Engineer: The target is a PRC-barrel domain-containing protein, possibly a single domain of it: MRFCDLTEKEVINVCDCKCLGNVHDLDIDECDGTIRALIVPGPGKWFGCFCREFELFIPWCKIVRIGPDIILVDIDEKEAKHKV

The starting binder is a nanobody, numbered sequentially rather than by an antibody scheme: QVQLQESGGGLVQPGGSLRLSCAASGYTSSRAILNWVRQAPGEGREWVSGIIVSDDFTYYADSVKGRFTIARDNVKNTLYLLMDSLKSDDTAVYYCARNQFGRGGSPSKAYWGQGTQVTVSS

In silico complex, binder last:
């Protein structure tokens, strides 16, 4: 699986059925090359003024399924927000 | 547009079974997740179960796992929830929901039914 294939999938949260957007970046452990988290940008590009400072940090262990067109995750959106 | 209509709710004794149905009309996309969500009196919504349309992967809330089964009939465009071993805690209005999503950057759309009442009491 290539990174661009991953970015084309919609990230969906189980608990609220919310579409969180698409993966734009990865957090990689530089020691062993493993993926620690998927990075989904916050809703900022559409509103400009306040959303560019946050992104969603989705730990790999919170992924329920990587399907052909969906990445299903089980997160608490408030806890997943990281300041950029 | 997609329209959703639930049916099959009712009054049942503890330990009983029900099958809920959700008929969809309008143009539906294979890029979707189908869900059952319930709301007990005076409480917020609780997600119950989902099925990914593209690969039929099913998943369940811990509170219903092993007792409820989600299924769909693609020919009839109908979503089902088979509820077994019902408890009083399962009393709620049950909604079906369809979340359709576009490809990269396209807004997703959520469609909801009107709900069907399930009451579990002796």
């Amino acid at each position: 699986m290539r990174f661009c294939d991953l970015t084309e999938k919609e990230v969906i949260n189980v608990c609220d059925c919310k579409c969180l957007g698409n993966v734009h970046d990865l957090d990689i452990d530089e020691c062993d090359g493993t993926i620690r988290a998927l990075i989904v940008p916050g809703p900022g590009k559409w509103f400009g003024c306040f959303c560019r400072e946050f992104e969603l940090f989705i730990p790999w262990c919170k992924i329920v399924r990587i399907g052909p067109d969906i990445i299903l995750v089980d997160i608490d959106e408030k806890e997943a927000k990281h300041k950029v | 547009q997609v329209q959703l209509q639930e049916s099959g709710g009712g009054l049942v004794q503890p330990g009983g079974s029900l099958r809920l149905s959700c008929a969809a009309s309008g143009y539906t996309s294979s890029r979707a997740i189908l869900n059952w969500v319930r709301q007990a009196p005076g409480e917020g919504r609780e997600w119950v179960s989902g099925i990914i349309v593209s690969d039929d992967f099913t998943y369940y809330a811990d509170s219903v796992k092993g007792r409820f089964t989600i299924a769909r009939d693609n020919v009839k465009n109908t979503l089902y929830l088979l509820m077994d071993s019902l408890k009083s805690d399962d009393t709620a209005v049950y909604y079906c929901a369809r979340n359709q999503f576009g490809r990269g950057g396209s807004p997703s759309k959520a469609y909801w039914g009107q709900g069907t009442q399930v009451t579990v009491s002796s």

What is the site like?

Analyst: The target offers a hydrophobic patch of I12, V14, C17, V64, I70 and L72, mostly on strands, alongside charged E10, R65 and D69. The binder meets it largely through CDR2. All structures and binding changes here are computed from modelled interfaces, not measured.

Engineer: What happens with the binder substitutions D55L, G105L and S108Y?

Analyst: In CDR2, D55 forms a salt bridge with target R65 and rests against P68. In CDR3, G105 and S108 graze target N22 and C19. The variant comes out far behind in the prediction, with no reliable placement. Losing the salt bridge may contribute.

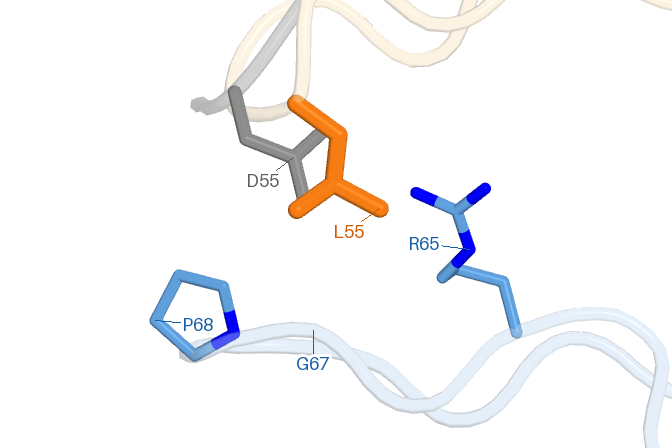
D55L near target R65, G67 and P68, with the old side chain gray, the new one orange and target residues blue. Each close-up shows one of several predicted models, with close polar atoms joined by dashes; only those that persist from model to model count as bonds in the text.

Engineer: And F57A, F101T and G105S?

Analyst: CDR2's F57 lies against target V64, R65 and L72, CDR3's F101 covers target E10 and I70, and G105 skims target N22. Predicted affinity decreases sharply. No convincing complex emerges, plausibly because two interface rings disappear together.

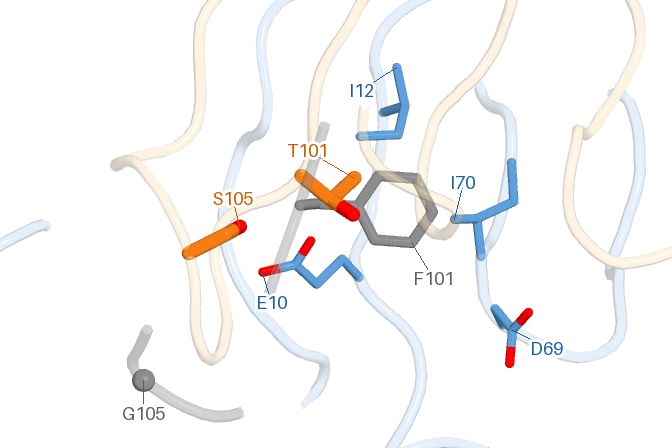
F101T and G105S with target E10, I12, D69 and I70.

Engineer: What about S30R, I52L and R103S?

Analyst: I52 in CDR2 contacts target L72, while S30 in CDR1 and R103 in CDR3 only brush target D69 and E10. The calculation disfavors this variant. Its placement is uncertain, so contacts cannot explain why.

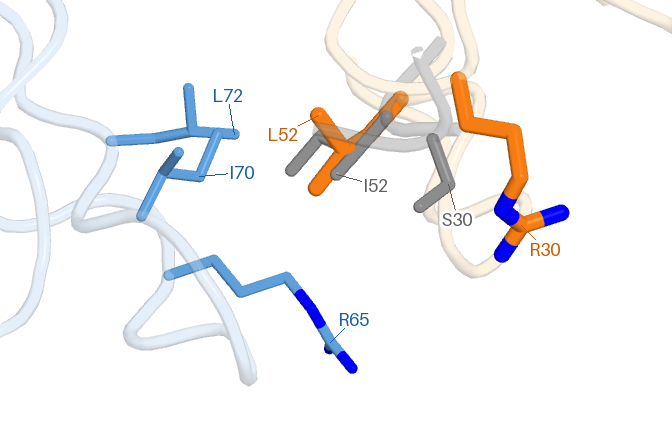
I52L and S30R with target R65, I70 and L72.

Engineer: How does D55V with F101Y fare?

Analyst: D55 pairs with target R65, and F101 meets target E10 and I70. The variant is far inferior by the score and lacks a dependable pose. The missing salt bridge is again a suspect, though the two effects are not separated.

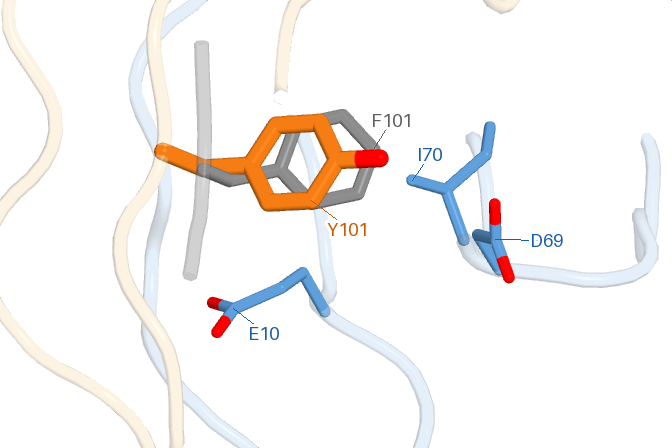
F101Y with target E10, D69 and I70.

Engineer: And R31K with D55Y?

Analyst: R31 in CDR1 lightly touches target E10 and D69, and D55 holds target R65. This pair is predicted to weaken binding. K31 makes no steady contact, while Y55 lies on target G67 and P68 and hydrogen-bonds to D69. Despite new CDR3 hydrogen bonds, losing the salt bridge and binder S54's bond to target D69 probably costs more.

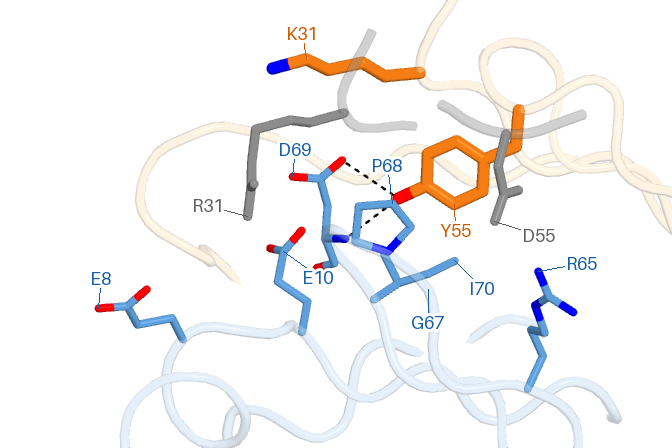
D55Y and R31K with target E8, E10, R65, G67, P68, D69 and I70.

Engineer: What does N99W do alone?

Analyst: N99 in CDR3 sits against target C17. Predicted affinity decreases. Tryptophan keeps that contact, but binder I33 loses target I12 and binder S54 loses its hydrogen bond, suggesting that the bulky ring displaces the binder.

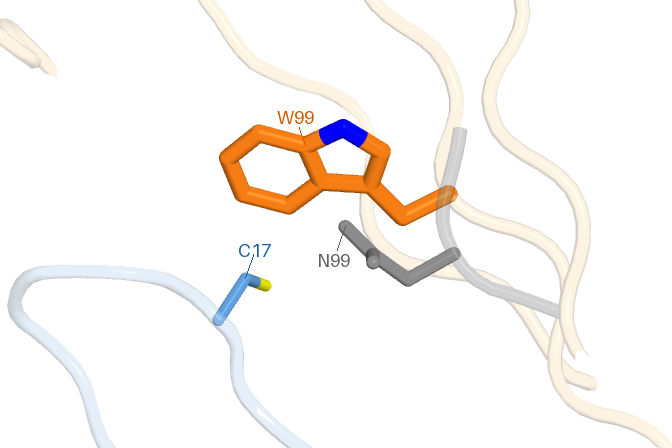
N99W with target C17.

Engineer: What about S54D and F101E?

Analyst: S54 in CDR2 hydrogen-bonds to target D69, and F101 contacts target E10 and I70. The variant comes out behind in the prediction, without a clear pose. Each new carboxylate would approach an acidic target residue, so repulsion is plausible.

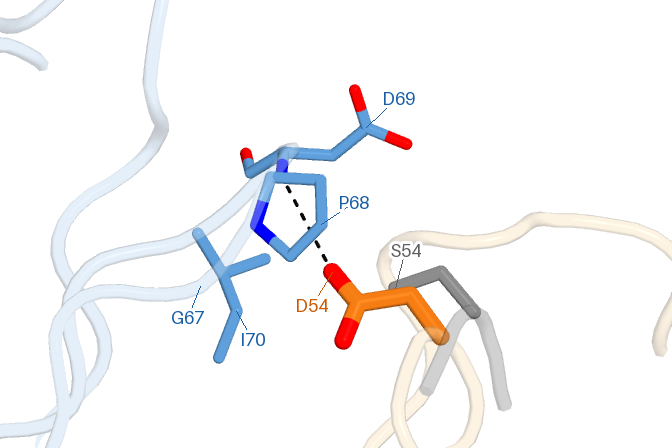
S54D with target G67, P68, D69 and I70.

Engineer: And Y59M, G105Y and S108I?

Analyst: Y59 in CDR2 covers target V14 and L72, whereas G105 and S108 hardly reach target N22 and C19. This combination is inferior by the score and cannot be placed reliably. Either the lost ring or added CDR3 bulk could be responsible.

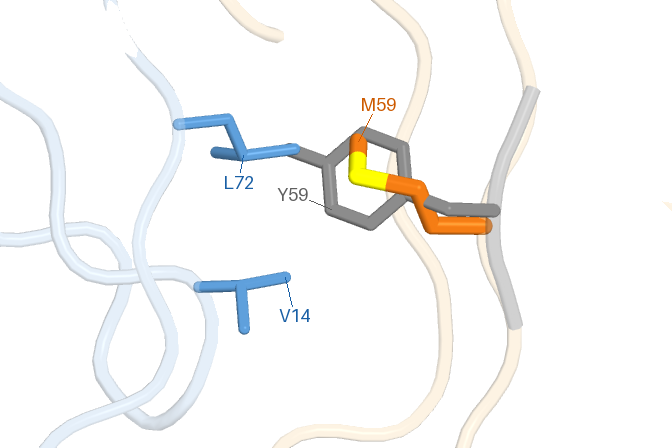
Y59M with target V14 and L72.

Engineer: How about I33Q, F57Q and Y59R?

Analyst: I33 in CDR1 contacts target I12 and I70, and the two rings span target V14, V64, R65 and L72. The calculation strongly disfavors the variant. It finds no trustworthy pose, probably because polar side chains suit this hydrophobic patch poorly.

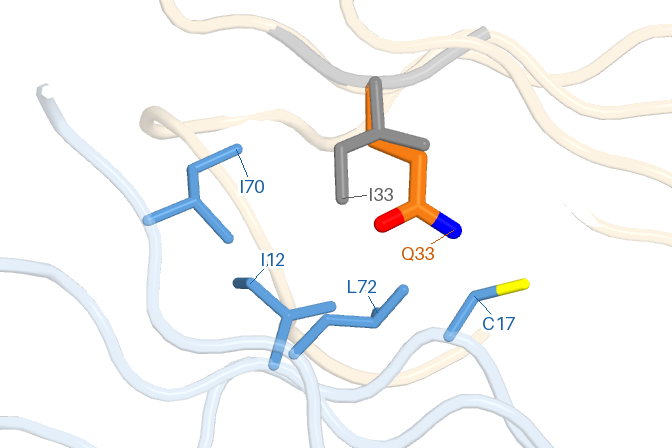
I33Q, laid onto the earlier design's pose, with target I12, C17, I70 and L72.

Engineer: And I52R alone?

Analyst: I52 rests on target L72. The substitution is predicted to weaken binding greatly, leaving the placement unresolved. A long, charged side chain likely fits badly against hydrophobic surface near target R65.

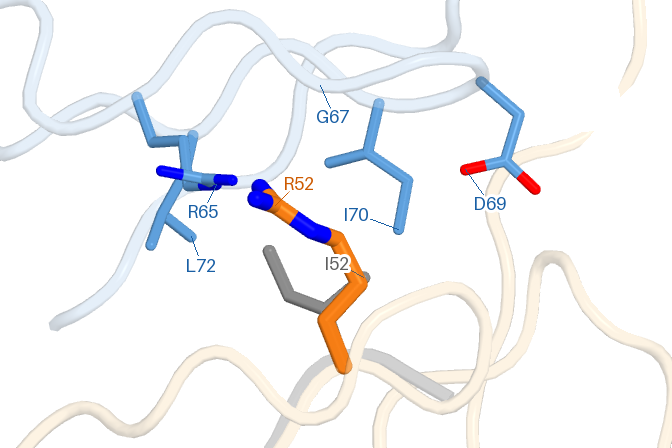
I52R, laid onto the earlier design's pose, with target R65, G67, D69, I70 and L72.

Engineer: What about L34M and G104R?

Analyst: L34 in CDR1 has no steady target contact, and G104 in CDR3 grazes target E10 and N22. The variant comes out ahead in the prediction and replaces the starting design as the incumbent. M34 makes no steady contact either, while R104 brushes target E8, E10 and N22. Attraction to that acidic edge may help, but such light contacts cannot assign the credit.

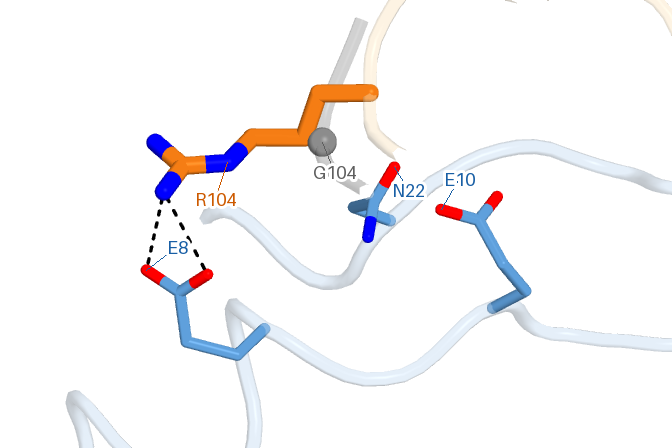
G104R with target E8, E10 and N22.

Engineer: What does F101Y do on that incumbent?

Analyst: Here F101 lies against target I12 and I70. Predicted affinity increases, and the substitution is carried forward. Tyrosine keeps both contacts, adds target C19 and hydrogen-bonds to the backbone of target C17. It apparently adds a polar anchor while preserving the ring's packing. That points to D55V as the liability in the earlier pairing, although the background differs.

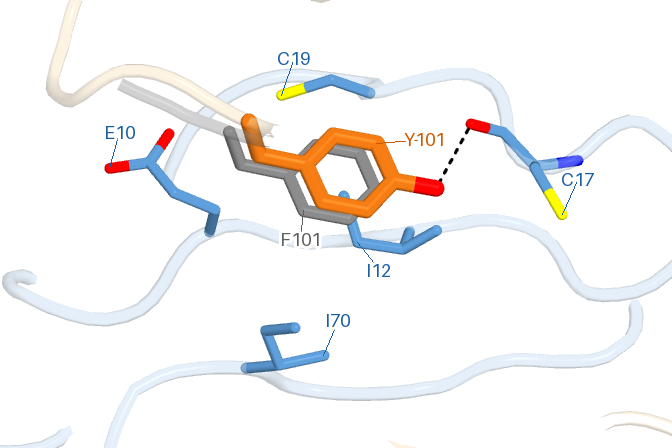
F101Y with target E10, I12, C17, C19 and I70.

Engineer: And I33T, N99L and K109H?

Analyst: I33 contacts target I12 and I70, N99 meets target C17, and K109 in CDR3 has no steady partner. The calculation favors this variant, making it the incumbent. L99 spreads across target I12, C17 and K18, T33 just reaches target I70, and H109 stays unengaged. Binder N35 and I52 gain contacts, while Y101 gains target E10 but loses C19 and the C17 bond. Leucine's broader packing may outweigh the losses, though no variant isolates it.

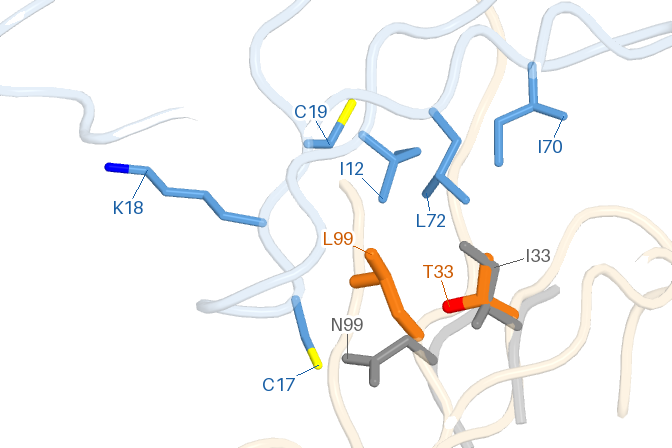
N99L and I33T with target I12, C17, K18, C19, I70 and L72.

Engineer: How does D55W fare?

Analyst: D55 still pairs with target R65 and touches P68. The variant is inferior to the incumbent by the score. Tryptophan lies across target G67, P68 and I70, but the R65 salt bridge goes, as does one between binder R31 and target D69. As with tyrosine, extra packing seems a poor replacement for the charge pair.

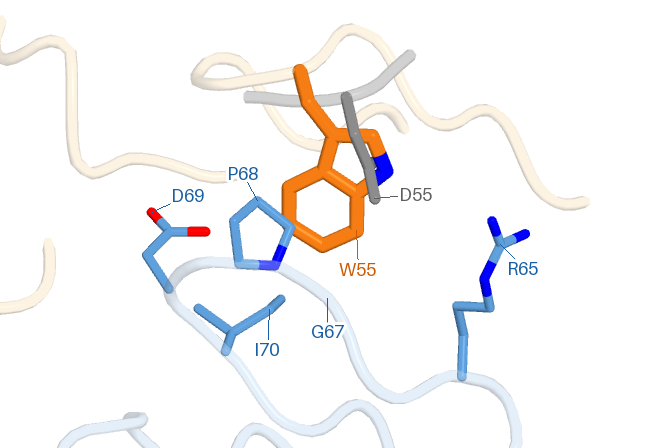
D55W with target R65, G67, P68, D69 and I70.

Engineer: What about T33I, F57Y and R104Y?

Analyst: T33 grazes target I70, and F57 covers target V64 and R65. R104 now hydrogen-bonds to target T7's backbone, rests on N22 and bonds to E10 through its own backbone. Predicted affinity decreases. I33 regains target I12 and I70, Y57 adds target L72, and Y104 meets target E8 while keeping the E10 bond. However, position 104 loses target T7 and N22, and binder L99 loses target C17 and K18, which may outweigh those gains.

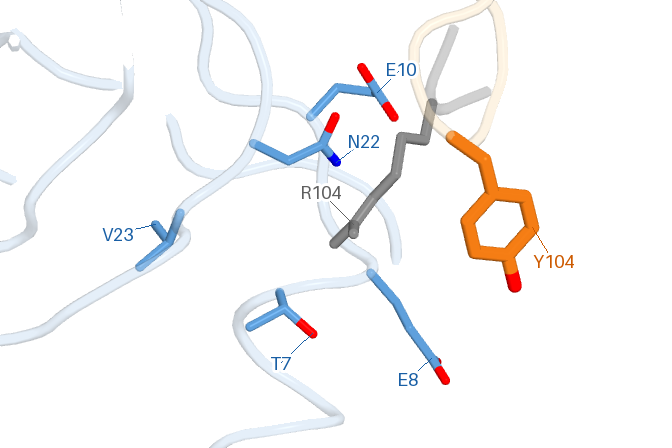
R104Y with target T7, E8, E10, N22 and V23.

Engineer: And I52V, D56G and S106R?

Analyst: I52 now contacts target R65 and I70, while D56 in CDR2 and S106 in CDR3 have no steady partners. The prediction is about level, so the incumbent stays. V52 keeps only target I70. Binder F57 gains target L72, but binder D55 sits near like-charged target D69, and L99 loses target C17. Gains and losses may cancel.

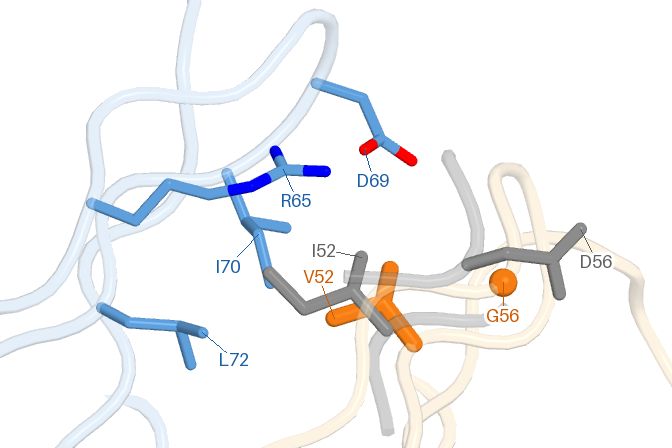
I52V and D56G with target R65, D69, I70 and L72.

Engineer: Which design is best overall?

Analyst: The incumbent, carrying I33T, L34M, N99L, F101Y, G104R and K109H, comes out far ahead of the start in the prediction, with moderate confidence in its interface: QVQLQESGGGLVQPGGSLRLSCAASGYTSSRATMNWVRQAPGEGREWVSGIIVSDDFTYYADSVKGRFTIARDNVKNTLYLLMDSLKSDDTAVYYCARLQYGRRGSPSHAYWGQGTQVTVSS

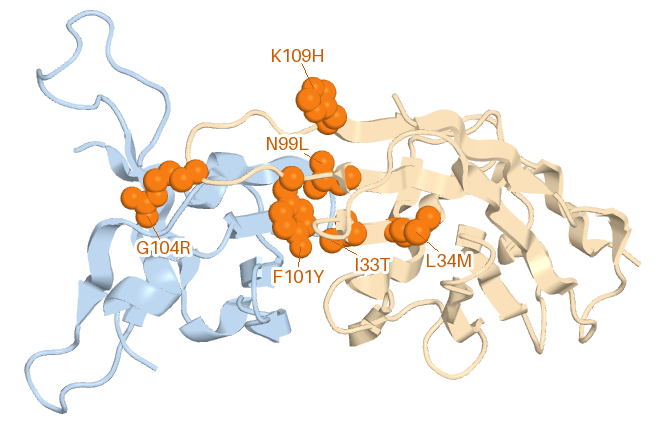
The whole final complex, with the target pale blue, the binder pale orange and side chains that differ from the start as orange spheres.

Engineer: What does this target want from a binder?

Analyst: The predictions favor hydrophobic packing bordered by matched polar groups. In CDR2, that means a compact aliphatic residue at 52, rings at 57 and 59 over target V64, V14 and L72, serine at 54 for target D69, and aspartate at 55 for target R65. Framework W47 also covers target V14, and CDR1's R31 pairs with target E10 and D69.

In CDR3, tyrosine at 101 has the clearest support. Leucine at 99 over target I12, C17 and K18, and arginine at 104 beside target T7 and E10, are favored only as parts of combinations. The predictions argue against trading binder D55 for hydrophobic bulk, placing arginine at 52 or tryptophan at 99 and, less directly, removing interface rings or bringing acids near target E10 and D69.